Scientist: The target is a bacterial cupin domain-containing protein: MIDNKKLSADDLISILKLQPHPEGGAFRETYRSIIPAQVRDVRSVCTAIYFLIRQSQTTAWHRVKSDEIYHFYYGAPIELALISPDGNFSKHILCTDVKSGERPQIMVPANYWQSARSLGAFTLIGCTVSPGFDFLDFEMITIEKLEKMFPQLKLA

The starting design is a 63-residue minibinder: SKEEAAKQLIHDNGPKRNQDAYNVHMEAIQNGLTEEEKQAKLAKVKKDSSEALAKGLAELAAQ

Modelled complex:
Amino acid sequence: MIDNKKLSADDLISILKLQPHPEGGAFRETYRSIIPAQVRDVRSVCTAIYFLIRQSQTTAWHRVKSDEIYHFYYGAPIELALISPDGNFSKHILCTDVKSGERPQIMVPANYWQSARSLGAFTLIGCTVSPGFDFLDFEMITIEKLEKMFPQLKLA
Amino acid sequence: SKEEAAKQLIHDNGPKRNQDAYNVHMEAIQNGLTEEEKQAKLAKVKKDSSEALAKGLAELAAQ
């Protein structure tokens, strides 16, 4: 390989065997702990995925019932928008220029609404979820409904 | 052993349920399910998963 550090989004999807995610982008679970936790039902204590987002894809606003940590791996920065359960909005940049305020690791608390977009051609991240991820907990919401819930916010 | 087989059934039930729930979310996007329709299908995934596990454990115990 002349330059194995110059990977395209299609290369990463193929090599990492990613599949479409309901929120947008492509993902694959790479880890599910065999250690159980009793929370709402029996769950793995932790799961991890690869997740790839292209610039044309902004993830749907969604939430889960577990804490989620985003880990930057490759590509452009991610802009991560969060809304707390009581309506407090924040934005965070996931990437490596810590001096400019970027962070390579960002935690999203359980039940926060979240949406992410790549600020360039694409971004590859990891997401760890504890207690482990289950699509039964996965809830998406439209911008219209979210603005009704939090009328002070303009999200479009 | 039966005990180990039971533990394996319980362990494997989670990923199967998760895959079935994933499929419901993808169907909802692809076919435009209402929120009510989506939630009904997710409730069925949860119920079917519980019933499948109970059946598997009962069959194992009968051996």
């Amino acid at each position: 390989m002349i330059d194995n550090k110059k990977l395209s989004a299609d290369d990463l999807i193929s090599i990492l065997k990613l599949q479409p995610h309901p929120e947008g982008g492509a993902f694959r679970e790479t880890y599910r702990s065999i250690i159980p936790a009793q929370v709402r039902d029996v769950r793995s204590v932790c799961t991890a995925i690869y997740f790839l987002i292209r610039q044309s894809q902004t993830t749907a606003w969604h939430r889960v019932k577990s804490d989620e940590i985003y880990h930057f791996y490759y590509g452009a920065p991610i802009e991560l928008a969060l809304i707390s359960p009581d309506g407090n909005f924040s934005k965070h940049i996931l990437c490596t220029d810590v001096k400019s305020g970027e962070r390579p690791q960002i935690m999203v608390p359980a039940n926060y609404w979240q949406s992410a977009r790549s600020l360039g051609a694409f971004t590859l991240i990891g997401c760890t979820v504890s207690p482990g991820f289950d699509f039964l907990d996965f809830e998406m919401i439209t911008i219209e409904k979210l603005e009704k819930m939090f009328p002070q916010l303009k999200l479009a | 052993s039966k005990e180990e087989a039971a533990k394996q059934l319980i362990h494997d039930n989670g990923p199967k349920r998760n895959q079935d729930a994933y499929n419901v979310h993808m169907e909802a996007i692809q076919n435009g399910l209402t929120e009510e329709e989506k939630q009904a299908k997710l409730a069925k995934v949860k119920k079917d998963s519980s019933e499948a596990l109970a059946k598997g454990l009962a069959e194992l115990a009968a051996q």

Where do they meet?

Colleague: The binder's first helix lies across target Pro22 and Phe27, the stretch around Arg32 and Ile34, and loops carrying Asp41 and Asp134 to Phe138. Its second helix meets target Leu136. All structures and binding outcomes here are computed, not measured.

Scientist: Take H11Y/N18P. Binder His11 rests on target Ile34, and Asn18 hydrogen-bonds to the backbone of target Phe135. Is predicted binding gained or reduced?

Colleague: Reduced. Tyr11 still touches Ile34, while Pro18 meets target Arg32 and loses the bond. Proline cannot donate a hydrogen bond and may strain the helix, though either swap could be responsible.

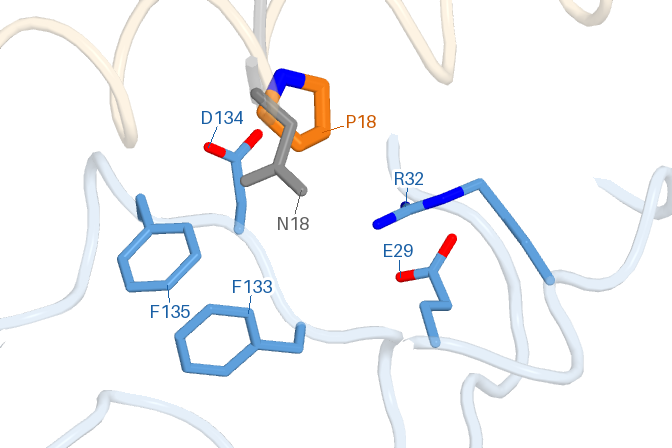
N18P is shown with the old side chain gray, the new one orange, and target residues including Arg32 and Phe135 blue. Each close-up shows one of several predicted models, with close polar atoms joined by dashes; the text counts only contacts that most of the models share.

Scientist: Binder Tyr22 bonds to the target's Pro20 backbone and nestles against its Pro22, Phe27 and Phe135. Does Y22V sacrifice binding strength?

Colleague: Yes, predicted strength falls sharply. The mutant cannot be placed with confidence, so its contacts are uncertain. Valine probably leaves the ring's space unfilled, and it has no hydroxyl.

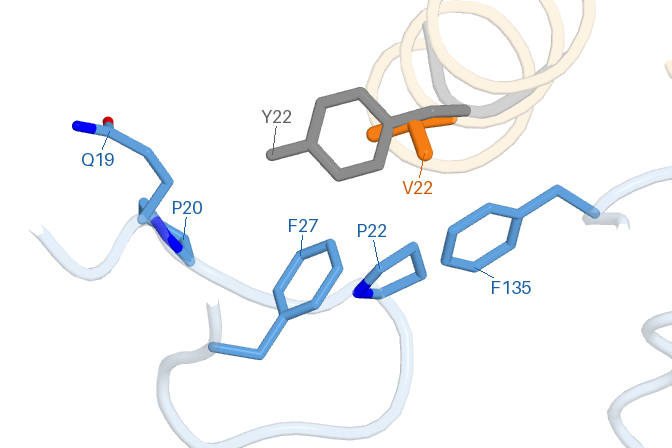
Y22V is shown with target Pro20, Pro22, Phe27 and Phe135.

Scientist: Binder Ala21 touches target Phe135 and Leu136, and binder Val45 touches that same leucine. What does A21G/V45L do to affinity?

Colleague: It is predicted to reduce it. Leu45 keeps its contact, but Gly21 only grazes Phe135. Glycine may cost both packing and helix stability, although the swaps aren't separated.

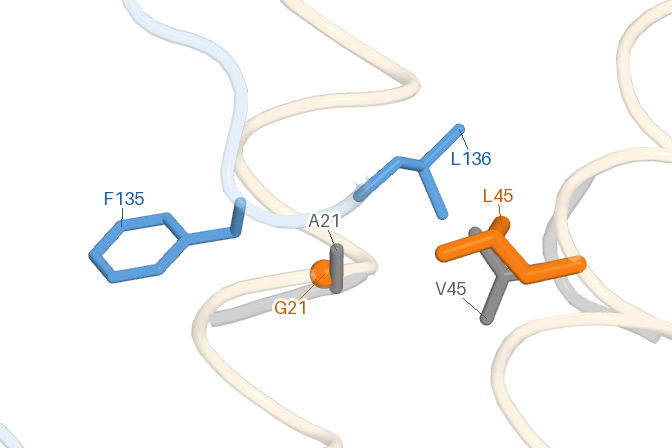
A21G/V45L appears beside target Phe135 and Leu136.

Scientist: Back to binder Asn18 and its bond to target Phe135. Estimate whether N18D improves, impairs or maintains binding.

Colleague: It likely maintains it, so the starting design stays the parent. Asp18 keeps the bond and forms a salt bridge with target Arg32, but sits near target Glu29 and Asp134. Attraction and repulsion may cancel.

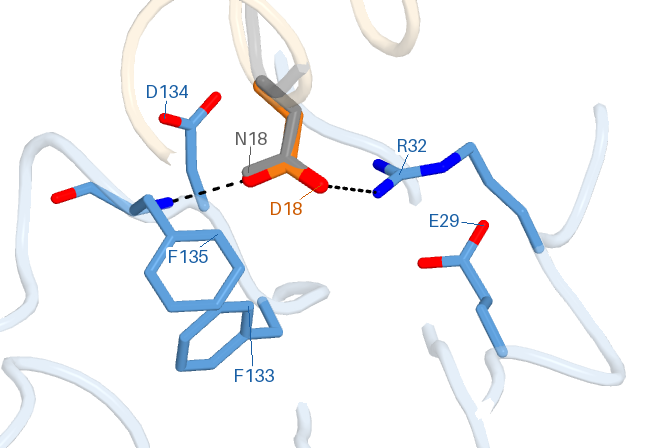
N18D is shown with target Glu29, Arg32, Asp134 and Phe135.

Scientist: And N18I, replacing the same hydrogen-bonding asparagine: gain, loss or wash?

Colleague: A predicted loss. Ile18 lies against target Asp134 and Phe135 without the bond, and binder Arg17 loses its salt bridge to target Asp41. A hydrocarbon probably suits this polar spot poorly.

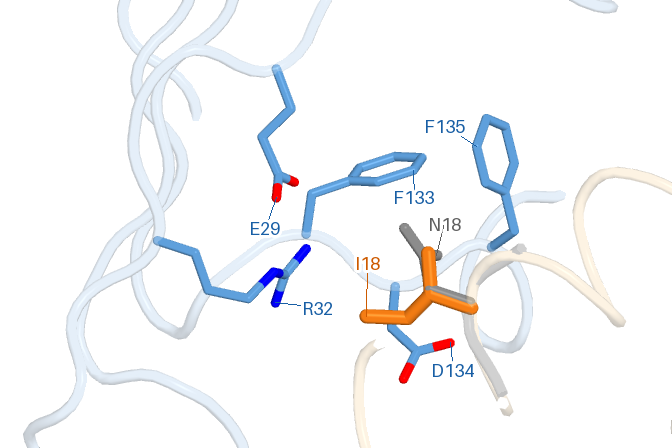
N18I appears beside target Asp134 and Phe135.

Scientist: Binder Ala21 sits against target Phe135 and Leu136. Binder His25 touches target Pro22, Phe135 and Phe138, bonding to both phenylalanines' backbones. Is binding gained or reduced with A21Y/H25I?

Colleague: Reduced, in the prediction. Tyr21 keeps alanine's partners, but Ile25 loses both bonds and the Phe138 contact. Missing polar atoms, crowding by tyrosine, or both could explain it.

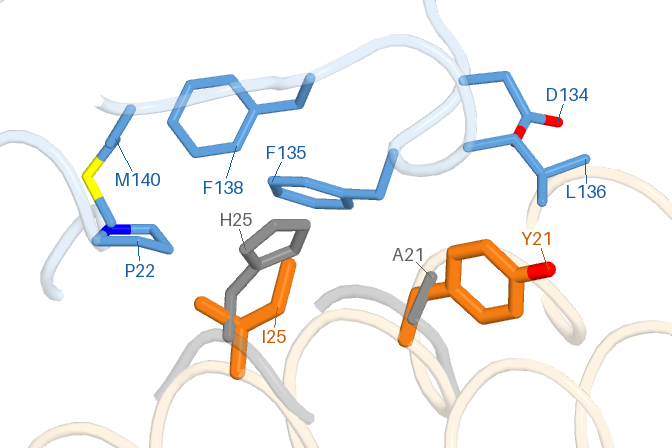
A21Y/H25I is shown with target Pro22, Phe135, Leu136 and Phe138.

Scientist: Binder Ile10 has no consistent target contact, while Asn18 bonds to target Phe135. Does I10Y/N18S sacrifice strength?

Colleague: No, predicted strength improves, and this becomes the parent. Tyr10 reaches target Val42, and Ser18 keeps the bond while touching target Asp134. Binder Arg17 trades its salt bridge with target Asp41 for backbone bonds to Asp41 and Val42. Either swap might improve the fit against these loops.

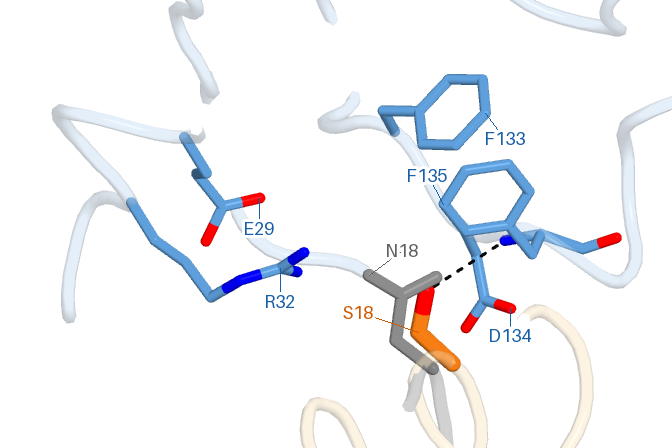
N18S appears beside target Asp134 and Phe135.

Scientist: That Arg17 also pairs with target Asp134 and touches target Leu136. Would you expect R17V to improve, impair or maintain binding?

Colleague: I'd expect it to impair binding severely. Val17 retains only the Leu136 contact. Arginine's length, charge and hydrogen-bond donors apparently let it grip two target loops at once.

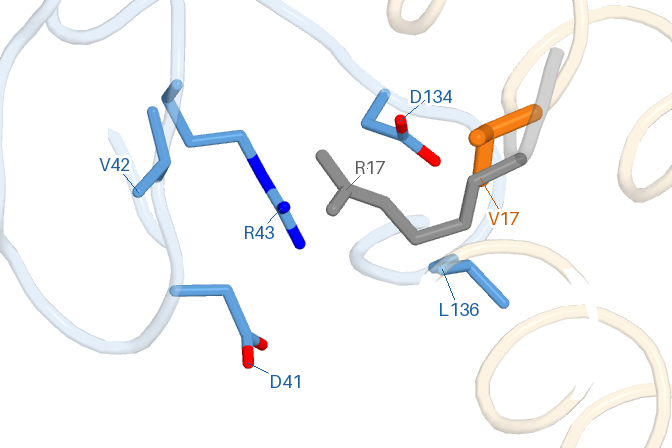
R17V is shown with target Asp41, Val42, Asp134 and Leu136.

Scientist: Binder Gly14 just brushes target Asp134, and Tyr22 sits among target Pro22, Phe27 and Phe135. Quick check on G14R/Y22W: gain, loss or wash?

Colleague: A large predicted loss. Trp22 keeps tyrosine's contacts. Arg14 engages target Asp41 and Val42, while binder Arg17 loses its backbone bonds there. The arginines may compete, or tryptophan may fit poorly.

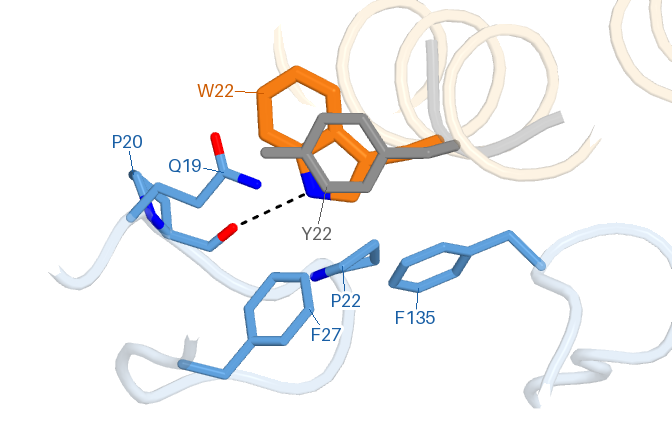
Y22W appears among target Pro22, Phe27 and Phe135.

Scientist: Binder Pro15 leans on target Arg32, and Ser18 contacts target Asp134 and Phe135. Is binding gained or reduced with P15K/S18N?

Colleague: Gained, by prediction, making this the parent. Lys15 hardly reaches Arg32, while Asn18 touches it and keeps the Phe135 bond. Binder Lys7, Gln8 and His11 gain contacts with target Pro36, Ile34 and Arg32, respectively. Removing proline may let the helix settle, though this pair alone cannot show that.

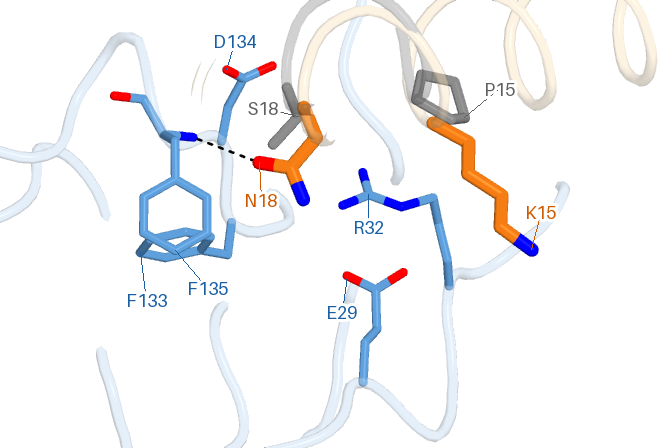
P15K/S18N is shown with target Arg32, Asp134 and Phe135.

Scientist: Binder Tyr22 still lies among target Pro22, Phe27 and Phe135, and binder Leu42 meets target Leu136. Does Y22V/L42Y sacrifice strength?

Colleague: Yes, a great deal of predicted strength. Val22 scarcely touches Pro22, Tyr42 contacts Phe135, and binder His25 loses its bond there. Given Y22V alone, a ring at 42 seems unable to replace the missing one.

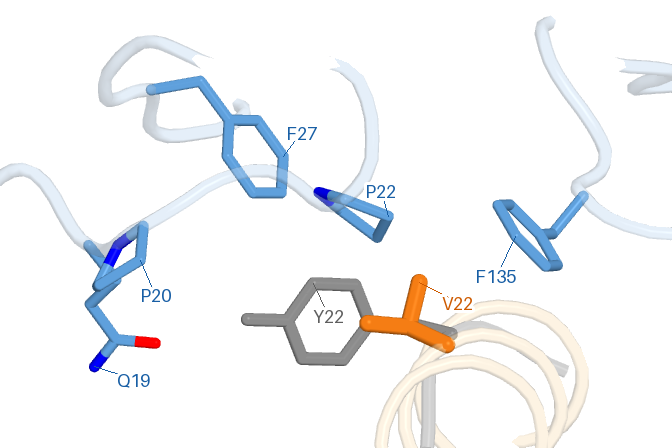
Y22V appears among target Pro22, Phe27 and Phe135.

Scientist: Binder Tyr10 now rests on target Pro36 and Val42. What does Y10F do to affinity?

Colleague: It leaves predicted affinity about the same, and the parent keeps tyrosine. Phe10 touches both residues, suggesting the hydroxyl adds little.

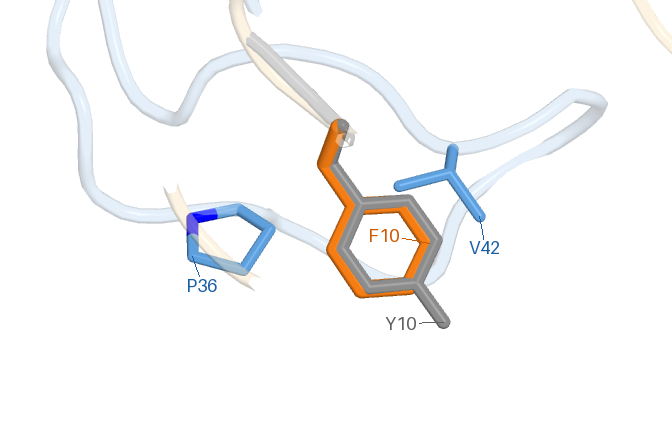
Y10F is shown with target Pro36 and Val42.

Scientist: In this parent, Asn18 touches target Arg32 and bonds to target Phe135. Estimate whether N18S improves, impairs or maintains binding.

Colleague: It likely improves it greatly, and serine is carried forward. Ser18 keeps the bond and touches target Asp134 instead of Arg32, so perhaps a shorter side chain fits the loop more closely. This mutant differs from the earlier I10Y/N18S parent only by P15K, so that swap appears helpful too.

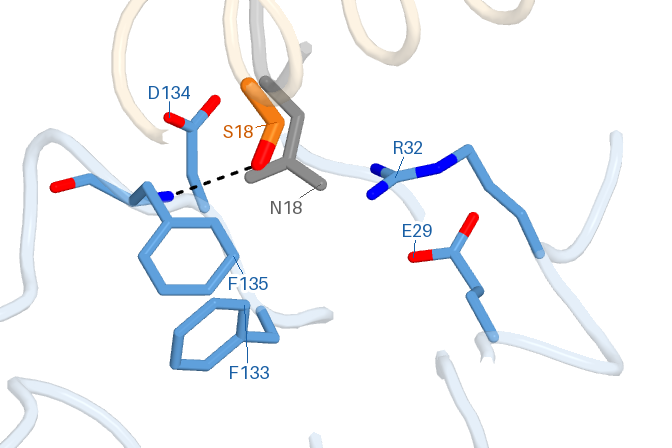
N18S appears beside target Arg32, Asp134 and Phe135.

Scientist: With binder Tyr10 on target Pro36 and Val42, and Ser18 on target Asp134 and Phe135, is Y10I/S18T a gain, loss or wash?

Colleague: A large computed loss. Both positions keep their partners, though binder Arg17 loses its backbone bond to target Asp41. The contacts explain little here, but the missing ring or threonine's extra methyl could spoil the fit.

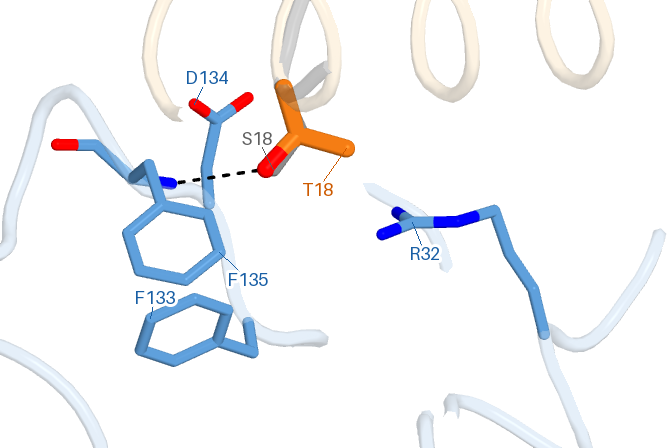
S18T is shown with target Asp134 and Phe135.

Scientist: Binder Ala21 meets target Phe135 and Leu136, and binder Lys46 lies along target Asp41 and Leu136. Is binding gained or reduced with A21Q/K46A?

Colleague: Greatly reduced, as modelled. Gln21 adds hydrogen bonds to target Asp134 and Phe135, but Ala46 barely reaches Leu136, and binder Arg17 loses its Leu136 contact and Asp41 bond. The new bonds apparently cannot repay those losses, whichever swap causes them.

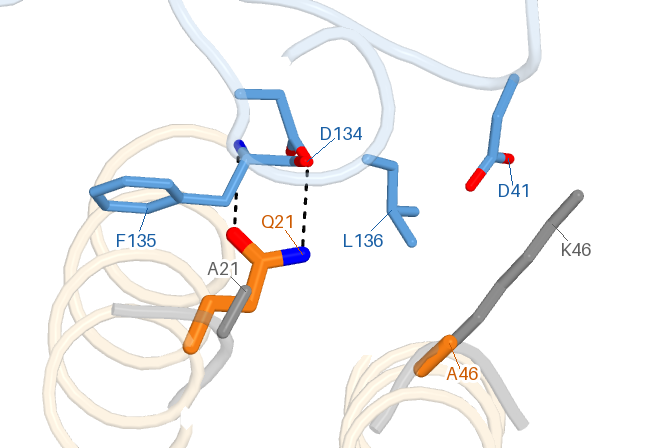
A21Q/K46A appears with target Asp41, Asp134, Phe135 and Leu136.

Scientist: Binder Gln8 touches target Ile34. Does Q8M sacrifice strength?

Colleague: No, predicted strength is preserved, and the parent stays. Met8 makes the same contact, so a flexible chain of similar length may be enough, polar or not.

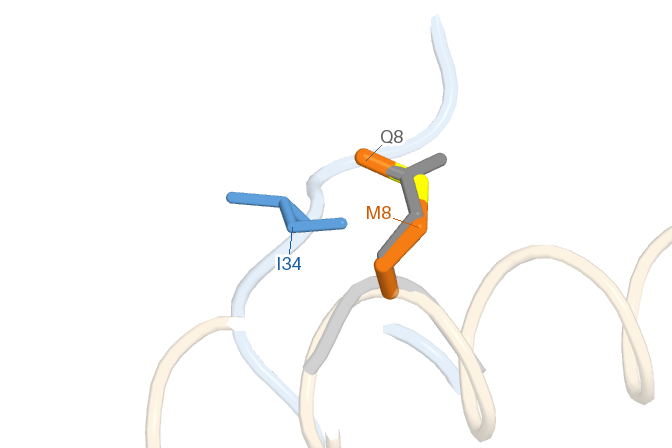
Q8M is shown beside target Ile34.

Scientist: Q8V/I29V changes that glutamine along with binder Ile29, which touches target Pro22. What happens to affinity?

Colleague: Predicted affinity drops steeply, and the binder shifts. Val29 still touches Pro22, but Val8 moves to target Val42, and binder Tyr10 loses both its partners. Short, branched valines might weaken the helix or its seating, but neither swap can be singled out.

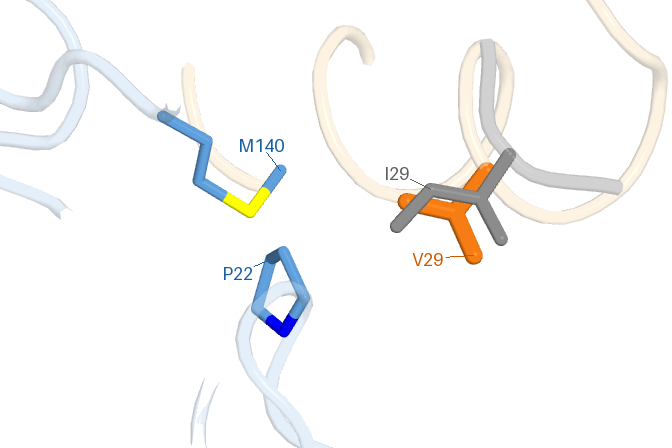
I29V appears with target Pro22 and Met140.

Scientist: Binder Leu42 rests against target Leu136. Should L42Q improve, impair or maintain binding?

Colleague: It is expected to impair it badly. Gln42 still touches Leu136, but a polar amide is probably a poor cover for that hydrophobic side chain. Binder Arg17 also loses its backbone bond to target Asp41.

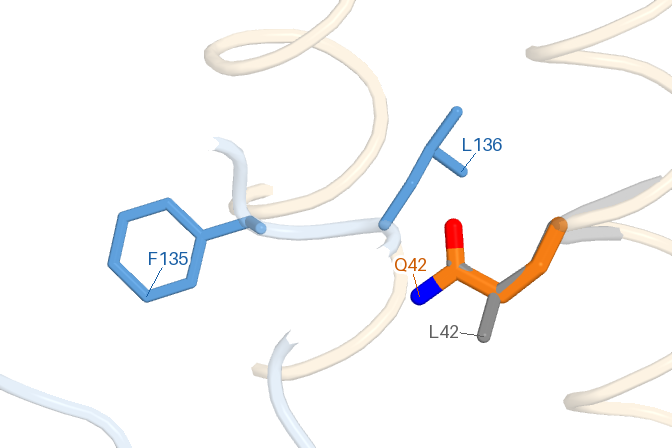
L42Q is shown with target Phe135 and Leu136.

Scientist: Y10M replaces the binder's ring on target Pro36 and Val42. Gain, loss or wash?

Colleague: A large predicted loss. Met10 reaches both, but binder Arg17 again loses that bond. Since phenylalanine is tolerated, a flat, rigid ring may support this region better than a flexible chain.

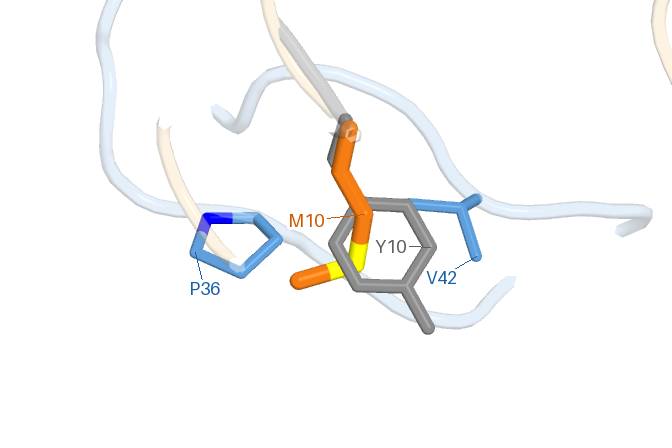
Y10M appears beside target Pro36 and Val42.

Scientist: Which design comes out best overall?

Colleague: The one carrying I10Y/P15K/N18S, predicted to bind far better than the start, with a confidently modelled interface: SKEEAAKQLYHDNGKKRSQDAYNVHMEAIQNGLTEEEKQAKLAKVKKDSSEALAKGLAELAAQ

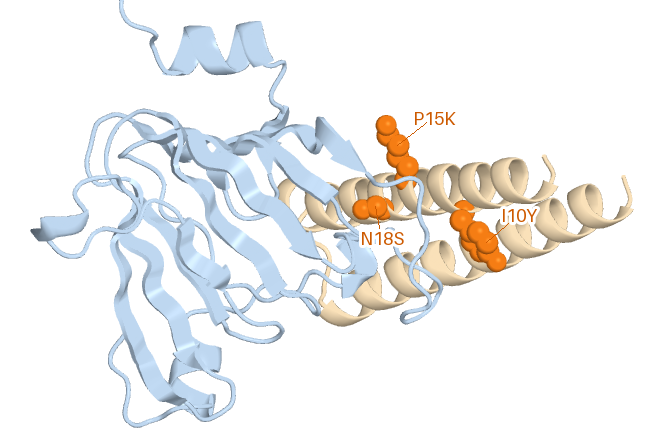
The final complex shows the target pale blue, the binder pale orange, and side chains differing from the start as orange spheres.

Scientist: So what does this target want from a binder?

Colleague: The predictions favor two aromatic anchors on the binder: tyrosine at 22, among target Pro22, Phe27 and Phe135, and tyrosine or phenylalanine at 10, against target Pro36 and Val42. Between them, they favor Arg17 linking the target's Asp41 and Asp134 loops, and a small serine at 18 bonding to target Phe135's backbone. Lysine is preferred to proline at 15, and hydrophobic Leu42 suits target Leu136. Keeping binder Ala21, His25 and Lys46 also looks sensible, though that evidence comes from paired swaps.

They disfavor valine at 17 or 22, isoleucine at 18, methionine at 10 and glutamine at 42. Several weaker mutants touch the same target residues as their parent, so predicted binding seems to depend on each side chain's shape and polarity as well as what it reaches.